Side-chain replacements in a nanobody against integrase

The target is integrase: MHAEVPTIPPVINVDAELDHWRRQHADGALPHNSFGSYVPWIKFACDSLITQPRASNAQRDEMFQTQYALQIMPRLSESQAREFVDRCWQHVYQTSPVRLQDAPRLRA

The starting nanobody, with each chain numbered sequentially rather than by an antibody scheme: EVQLLESGGGEVQPGGSLRLSCAASGFSIGENILSWYRQAPGKQREWVSTIFSDGSLKYAESVKGRFTISRDNAKNTLYLQMSSLRAEDTAVYYCAKIEVVWLFFVFAVTSWGQGTLVTVKP

The predicted pose of the binder on its target:
Amino acid sequence: MHAEVPTIPPVINVDAELDHWRRQHADGALPHNSFGSYVPWIKFACDSLITQPRASNAQRDEMFQTQYALQIMPRLSESQAREFVDRCWQHVYQTSPVRLQDAPRLRA
Amino acid sequence: EVQLLESGGGEVQPGGSLRLSCAASGFSIGENILSWYRQAPGKQREWVSTIFSDGSLKYAESVKGRFTISRDNAKNTLYLQMSSLRAEDTAVYYCAKIEVVWLFFVFAVTSWGQGTLVTVKP
């Protein structure tokens, strides 16, 4: 059941994540694009953590590459999208209601 | 139950051609999203090409015009026709089954083949 790299799954509330980034966008904290450009990446970041909570950094890179490659209409550059997804992943862990004491780092 | 088995790799001179095959079992390739990925020594695995269930195609910029993805639904087999091969195409090539985890917005590889090696000699 547990992967060889133990992690504590985050508690994820997708609506709360969307609300958070909507406020960040309204405050000018995101690069110049419509909020709609970020929505798919917020959803991707949440879904990747829900479905693959123990993914290594290499696996997360590959998941992102796949998502970026297969999108129908790119609205962000690959680097902009990746940088934003990293922020989304980090934010989910910061808002976990169960403290992640000494959570192990994911290995590549 | 789902299995993907690549074949057709080998050594080739620059400018040469190879056709890779991926025999699928446990599902119908015509009703699913199938992709090719590759991994060069010391590098991360990278996406190469996808065929969607409706037959639409996508390619990485580095291979557009040189590679052609196709399938034969009767044989349940995916193909990658590679031409104008370059040293940078040297890699292990993987067949992958993609599933949509969320409608239309999230794609995930759920099954990988074992890989087939393509070596383009300098």

All structures and binding effects here are model predictions, and experiments might show something different.

1. What happens when the binder's Thr50, in CDR2, changes to Ile? Result: predicted binding is much weaker. In the parent sequence, meaning the best design so far, Thr50 rests against the target's Leu70. Isoleucine might seem a natural partner for leucine, but the mutant cannot be placed on the target with confidence. The site may need threonine's small size or its hydroxyl, and Thr50 stays.

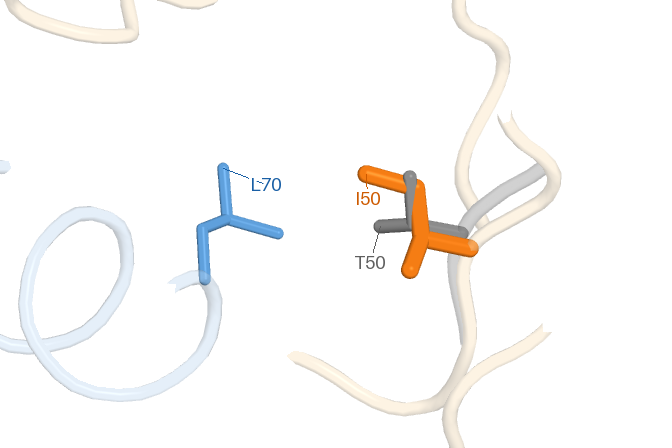
Thr50 to Ile beside target Leu70, with the old side chain in gray, the new one in orange and the target in blue. Only one of the repeated predictions is pictured each time, with dashes for its possible hydrogen bonds; only those that persist from model to model count as bonds in the text.

2. How does the binder respond to Lys58 to Met, also in CDR2? Result: a large predicted loss. Lys58 hydrogen-bonds to the backbone of the target's Ala69 and Gln71. Methionine has a similar reach but no amino group to donate such bonds, which may be why no reliable complex emerges. The parent sequence is kept.

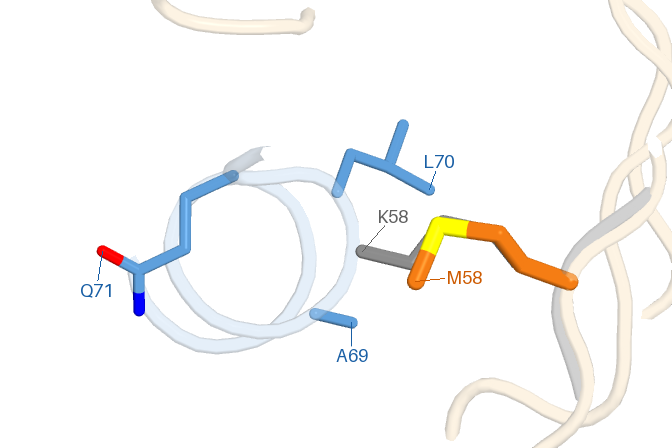
Lys58 to Met, overlaid on the parent's pose, with target Ala69, Leu70 and Gln71.

3. What does Phe107 to Leu do in the binder's CDR3? Result: it is expected to hurt badly. Phe107 makes a backbone hydrogen bond to the target's Gln67 and lies against Leu70. Leucine is also hydrophobic, yet it leaves the binding arrangement uncertain. The broad, flat ring probably supplies a fit that a smaller, branched side chain cannot, and Phe107 remains.

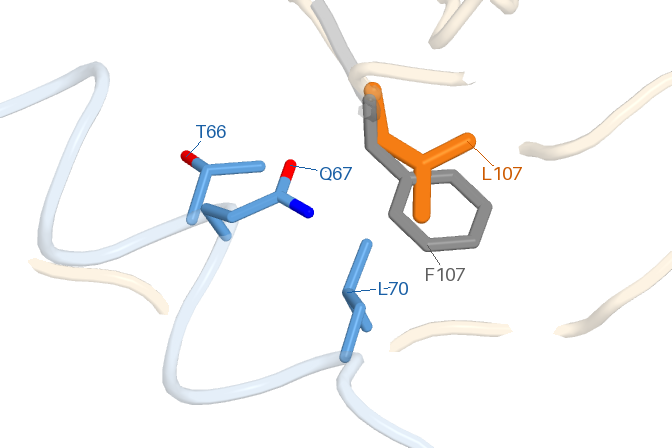
Phe107 to Leu near target Thr66, Gln67 and Leu70.

4. What is the effect of Lys58 to Ile in the binder? Result: this is predicted to be very damaging, and it is dropped. Isoleucine is shorter than lysine, and its side chain cannot hydrogen-bond to the target backbone at Ala69 and Gln71. As with methionine, there is no trustworthy pose to inspect, but together the two mutants suggest that hydrocarbon bulk cannot stand in for lysine's charged tip.

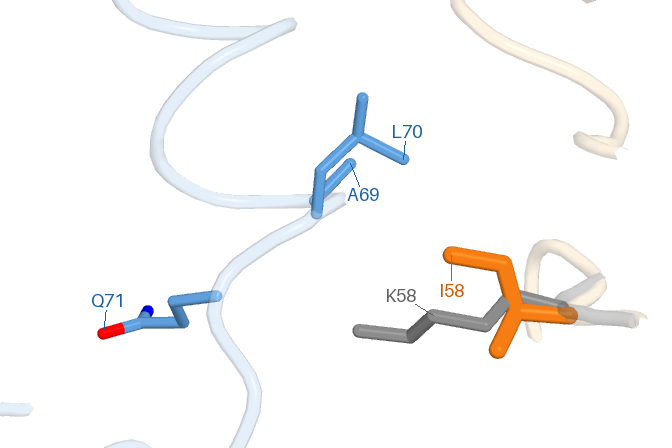
Lys58 to Ile, superimposed on the parent's pose, beside target Ala69, Leu70 and Gln71.

5. What if the binder takes Thr50 to Val and Phe107 to Ile together? Result: predicted binding is far weaker, so neither is kept. Both original residues touch the target's Leu70, and the mutant has no dependable placement. Valine keeps threonine's shape without its hydroxyl, while isoleucine removes the aromatic ring. Either could disturb the fit around Leu70, and their effects cannot be separated here.

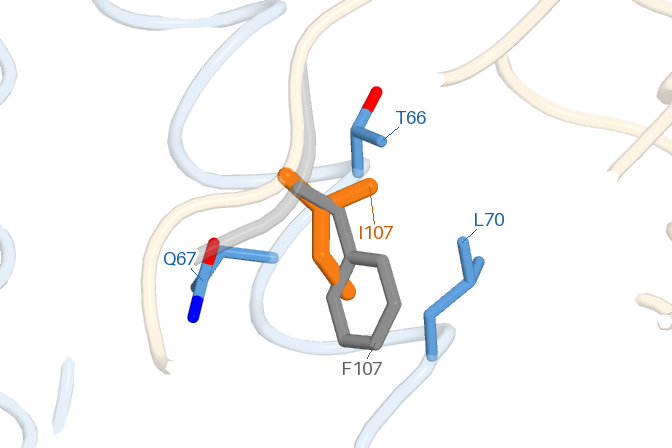
Phe107 to Ile with target Thr66, Gln67 and Leu70.

6. How does Trp102 to Tyr fare in the binder's CDR3? Result: it is predicted to be tolerated, with binding about the same. Neither aromatic residue holds a lasting contact with the target. Elsewhere, the binder's Arg45 gains packing against target Glu62 and its Phe52 against target Leu70, while its Val101 loses touch with target Asp47. These shifts bring no clear advantage, so the parent sequence stands.

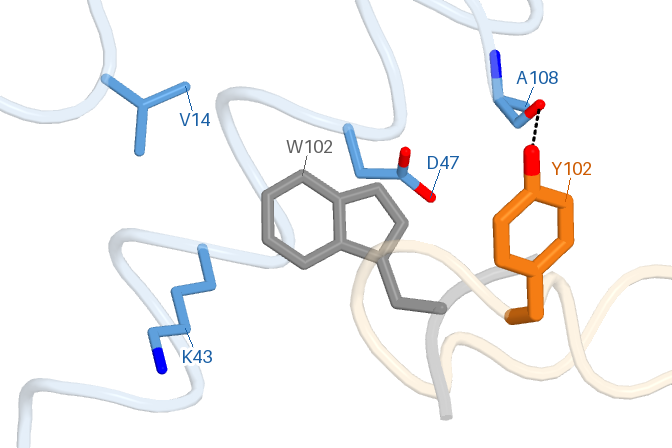
Trp102 to Tyr, with target residues including Val14, Lys43 and Asp47.

7. What follows from Val109 to Tyr, further along the same loop? Result: a steep predicted loss. The binder's Val109 only grazes the target's Thr66, so a larger residue might seem able to add contact. Instead, the model finds no convincing complex. There may be too little room for a tyrosine ring, although no contact establishes this. Val109 is retained.

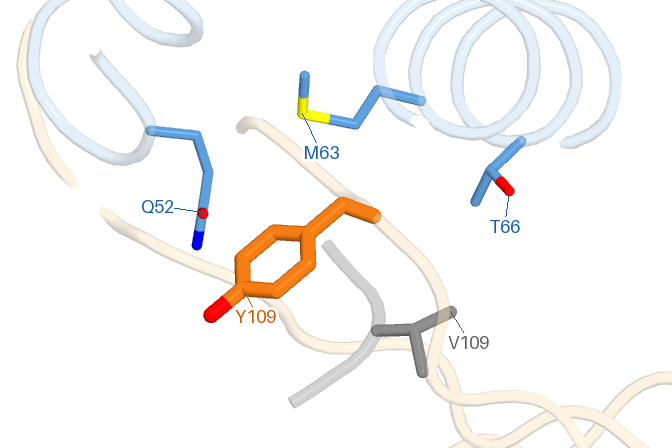
Val109 to Tyr near target Gln52, Met63 and Thr66.

8. What does the neighboring binder replacement, Ala108 to Leu, do? Result: predicted binding is stronger, and this mutant becomes the parent sequence. Alanine makes no consistent contact, whereas leucine reaches the target's Thr51. The binder's Phe52 also settles against target Leu70, while its Val101 leaves target Asp47. The longer nonpolar side chain plausibly helps by covering surface that alanine's single methyl group cannot reach.

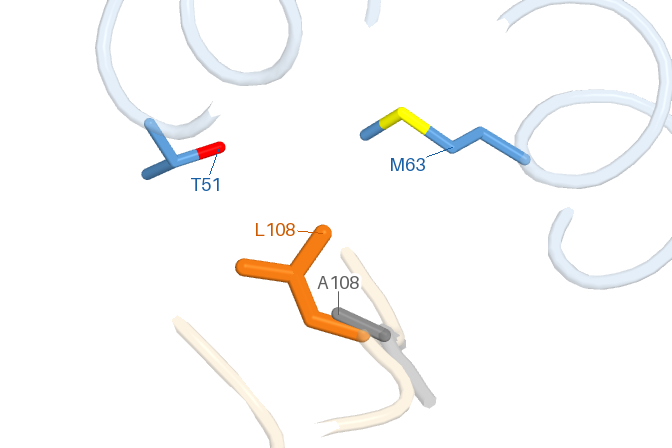
Ala108 to Leu beside target Thr51 and Met63.

9. What comes of pairing Phe105 to Gly with Val106 to Leu in the binder? Result: the pair is predicted to be advantageous, and both are carried forward. Gly105 gives up the ring's contact with the target's Lys43 but keeps the backbone hydrogen bond to Gln67. Leu106 retains valine's contacts with target Phe44 and Asp47 and adds Thr51 and Met63. Fuller packing is a likely contributor, though neither replacement is tested alone.

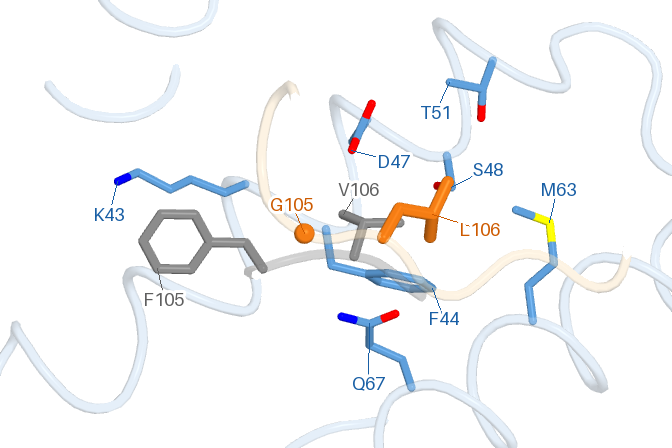
Phe105 to Gly and Val106 to Leu among target Lys43, Phe44, Asp47, Thr51, Met63 and Gln67.

10. How does the binder do with both Lys58 to His and Leu106 to His? Result: the combination is expected to hurt severely and is set aside. In the parent sequence, Lys58 bonds to the target backbone at Ala69 and Gln71 and also touches Leu70, while Leu106 sits among target Phe44, Asp47, Thr51 and Met63. The mutant yields no credible pose. Histidine may be too short for the first site, too polar for the second, or both.

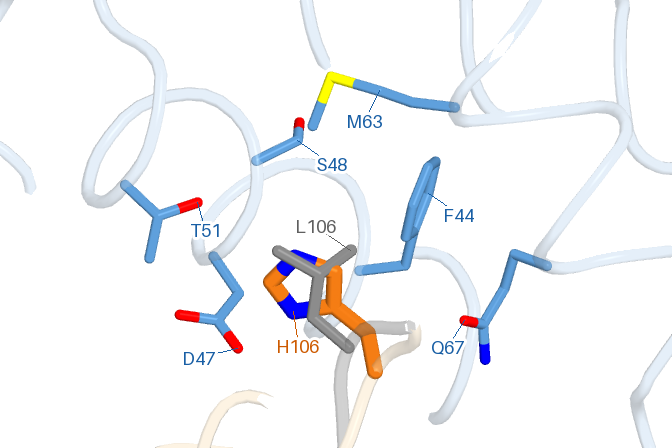
Leu106 to His, with target residues including Phe44, Asp47, Thr51 and Met63.

11. What happens with a polar replacement in the binder, Lys58 to Asn? Result: predicted binding is much weaker, so lysine stays. Asparagine still hydrogen-bonds to the backbone of the target's Ala69, but the bond to Gln71 and the packing against Leu70 disappear. Taken with the methionine and isoleucine mutants, this suggests that the position needs both length and a donor tip, perhaps with a positive charge as well.

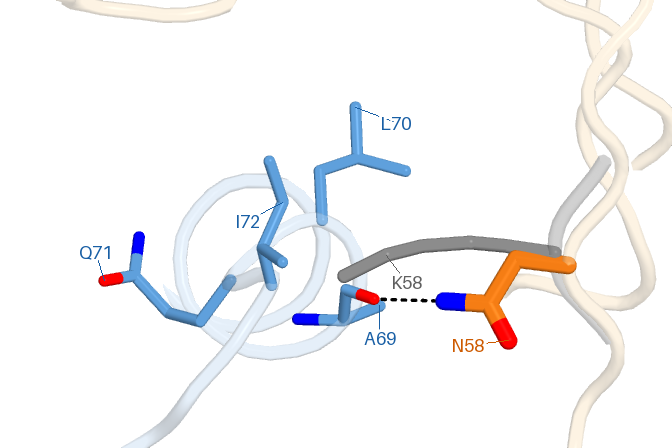
Lys58 to Asn beside target Ala69, Leu70, Gln71 and Ile72.

12. What is the effect of Phe104 to Ile in the binder's CDR3? Result: a predicted loss. The phenylalanine lies across the target's Val14, Lys43 and Asp47. Isoleucine keeps the latter two contacts but no longer meets Val14, so the ring's reach to that hydrophobic side chain appears to matter. The parent sequence is unchanged.

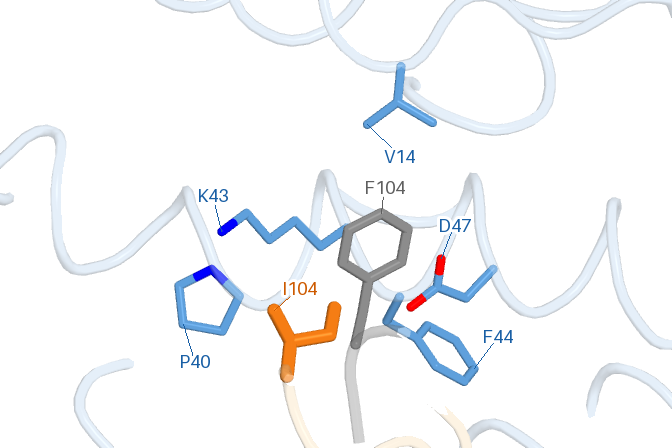
Phe104 to Ile with target Val14, Pro40, Lys43, Phe44 and Asp47.

13. How does the binder take Val109 to Pro? Result: it is predicted to be damaging and is not adopted. Val109 has no persistent target contact in this parent sequence. Proline brushes the target's Glu62 and Thr66, and the binder's Leu108 gains contact with target Met63, so the contacts do not explain the loss. Proline restricts the backbone and removes an amide hydrogen, which might unsettle the loop.

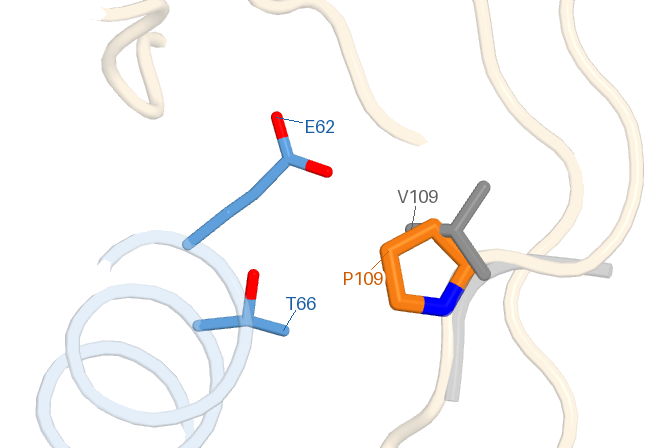
Val109 to Pro near target Glu62 and Thr66.

14. What does Leu108 to Trp do to the binder? Result: predicted binding weakens sharply, and leucine is kept. In the current parent sequence, Leu108 leans on the target's Gln52. Tryptophan meets Met63 instead, and elsewhere the binder's Lys58 loses its packing against target Leu70. Since leucine outperforms both alanine and tryptophan, the site seems to suit an intermediate size, with the double ring perhaps nudging the binder out of position.

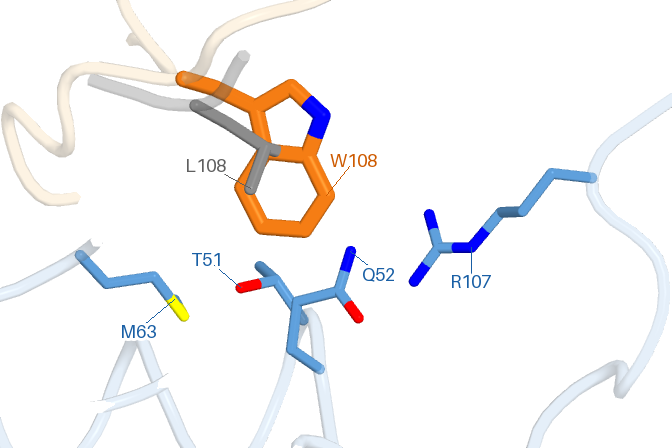
Leu108 to Trp, with target residues including Thr51, Gln52 and Met63.

15. What if the binder's Phe107 changes to Arg? Result: a large predicted loss, leaving the parent sequence in place. Arginine still touches the target's Leu70, but it loses both the packing and the backbone hydrogen bond that phenylalanine makes with Gln67. The binder's Gly105 loses its own bond to target Gln67 too. The ring may therefore help hold this stretch of backbone in position, a job poorly suited to a flexible, charged chain.

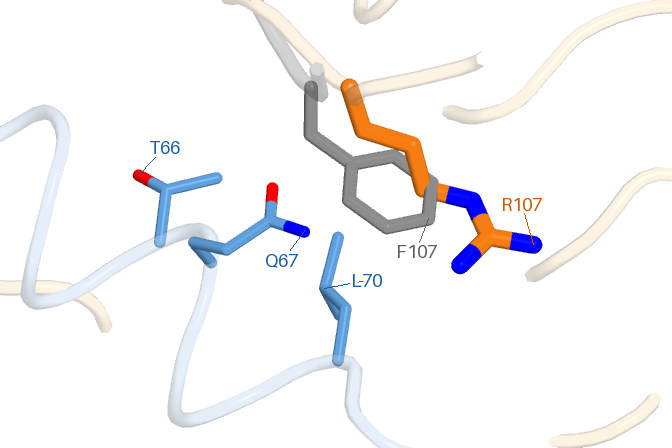
Phe107 to Arg beside target Thr66, Gln67 and Leu70.

16. How does Leu34 to Met, in the binder's CDR1, turn out? Result: predicted binding is essentially unchanged. Neither residue makes sustained contact with the target, and exchanging one medium-sized hydrophobic side chain for another probably leaves the binding surface much as it is. The parent sequence keeps Leu34.

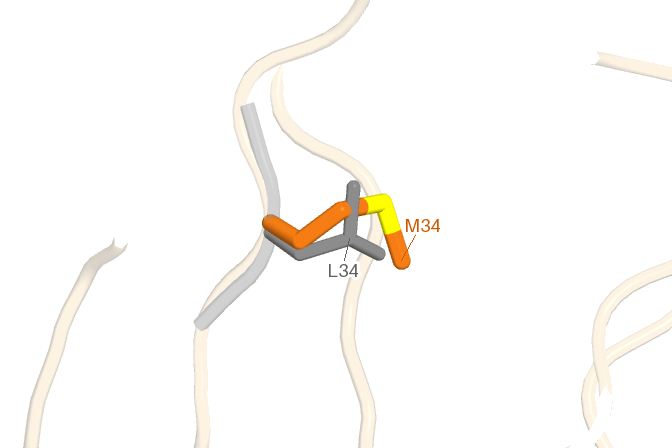
Leu34 to Met, with no target residue close enough to be drawn.

17. What comes of Trp102 to Gly in the binder? Result: a large predicted gain, making this mutant the parent sequence. Tryptophan has no stable contact, and glycine itself only skims the target's Asp47 and Thr51. However, the binder's Leu103 now forms a backbone hydrogen bond to target Asp47, and its Leu108 gains target Met63. Since tyrosine here made little difference, the likely benefit is that removing the ring altogether, or adding glycine's flexibility, lets the loop lie closer to the target helix.

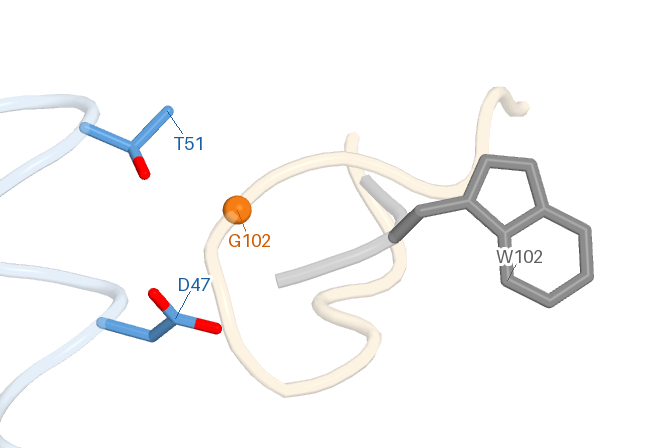
Trp102 to Gly, with the old binder laid onto the new pose, near target Asp47 and Thr51.

18. What happens when the binder combines Phe52 to Tyr, in CDR2, with Phe107 to Arg? Result: the pair is expected to hurt, and neither is retained. Tyr52 makes only glancing contact with the target's Leu70, where phenylalanine was packed. Arg107 keeps Leu70 and the backbone bond to target Gln67, but packing against Gln67 is lost, as is the bond from binder Gly105. The earlier arginine mutant makes position 107 a suspect, though tyrosine's share is unknown.

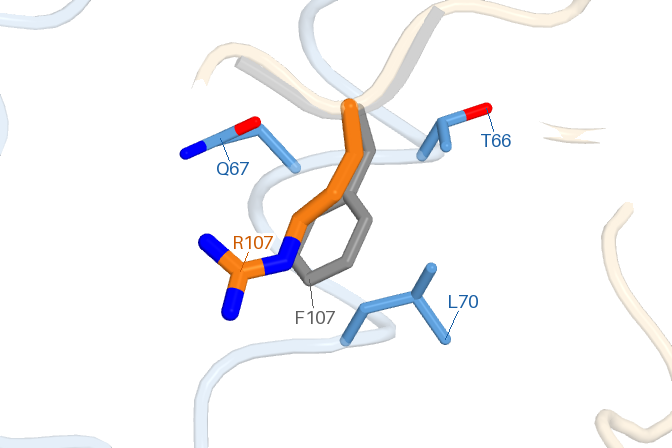
Phe107 to Arg with target Thr66, Gln67 and Leu70.

19. How does the binder fare with Phe104 to Leu? Result: predicted binding is weaker, so Phe104 stays. Leucine preserves the packing against the target's Lys43 and Asp47 and the backbone bond to Asp47, but misses Val14. The binder's Gln44 gains a hydrogen bond to the backbone of target Ala58, while its Leu108 loses target Met63. Both isoleucine and leucine give up Val14, which supports the inference that the ring's reach is useful.

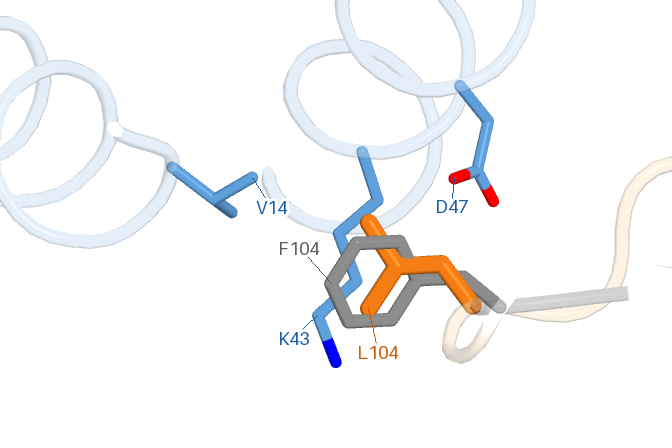
Phe104 to Leu beside target Val14, Lys43 and Asp47.

The best design overall carries Trp102 to Gly, Phe105 to Gly, Val106 to Leu and Ala108 to Leu. Its predicted binding is far stronger than that of the starting nanobody, and its interface is modelled with confidence.

Its sequence is: EVQLLESGGGEVQPGGSLRLSCAASGFSIGENILSWYRQAPGKQREWVSTIFSDGSLKYAESVKGRFTISRDNAKNTLYLQMSSLRAEDTAVYYCAKIEVVGLFGLFLVTSWGQGTLVTVKP

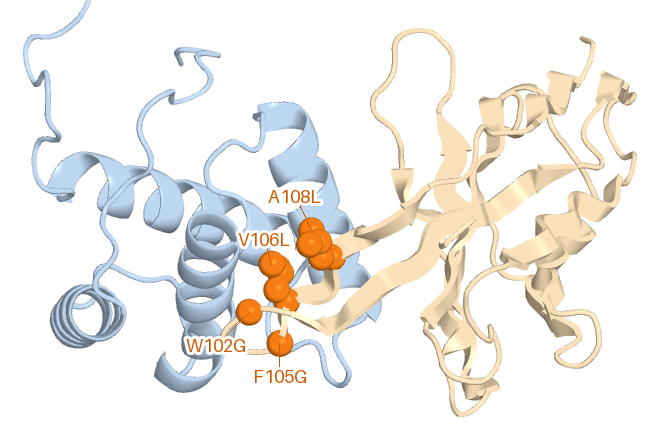
The whole final complex, with the target in pale blue, the binder in pale orange and the side chains that differ from the start as orange spheres.

Against this target, the predictions favor a CDR3 whose backbone lies close to the helices, with binder residues 103 and 104 hydrogen-bonding to target Asp47, and residues 105 and 107 to target Gln67. Glycine is preferred over an aromatic residue at binder position 102, and it is accommodated at 105 alongside Leu106. Hydrophobic binder side chains supply the packing: Phe104 reaches target Val14, Leu106 covers target Phe44, Asp47 and Thr51, Phe107 meets target Gln67 and Leu70, and Leu108 rests on target Gln52 and Met63.

They also favor surrounding the target's Leu70 with the binder's Trp47, Thr50, Phe52 and Lys58, the lysine offering a long chain whose tip bonds to the target backbone at Ala69 and Gln71. In the binder's framework, Tyr37 hydrogen-bonds to target Thr66, Arg45 forms a salt bridge with target Glu62, and Trp112 lies against that same glutamate, although no mutant tests these positions.

The binder replacements that the predictions argue against are shorter or nonpolar residues at 58, loss of the ring at 104 or 107, isoleucine at 50, tryptophan at 108, and tyrosine or proline at 109. They favor hydrophobic side chains sized to each site, on a loop free enough to bring its backbone to the target.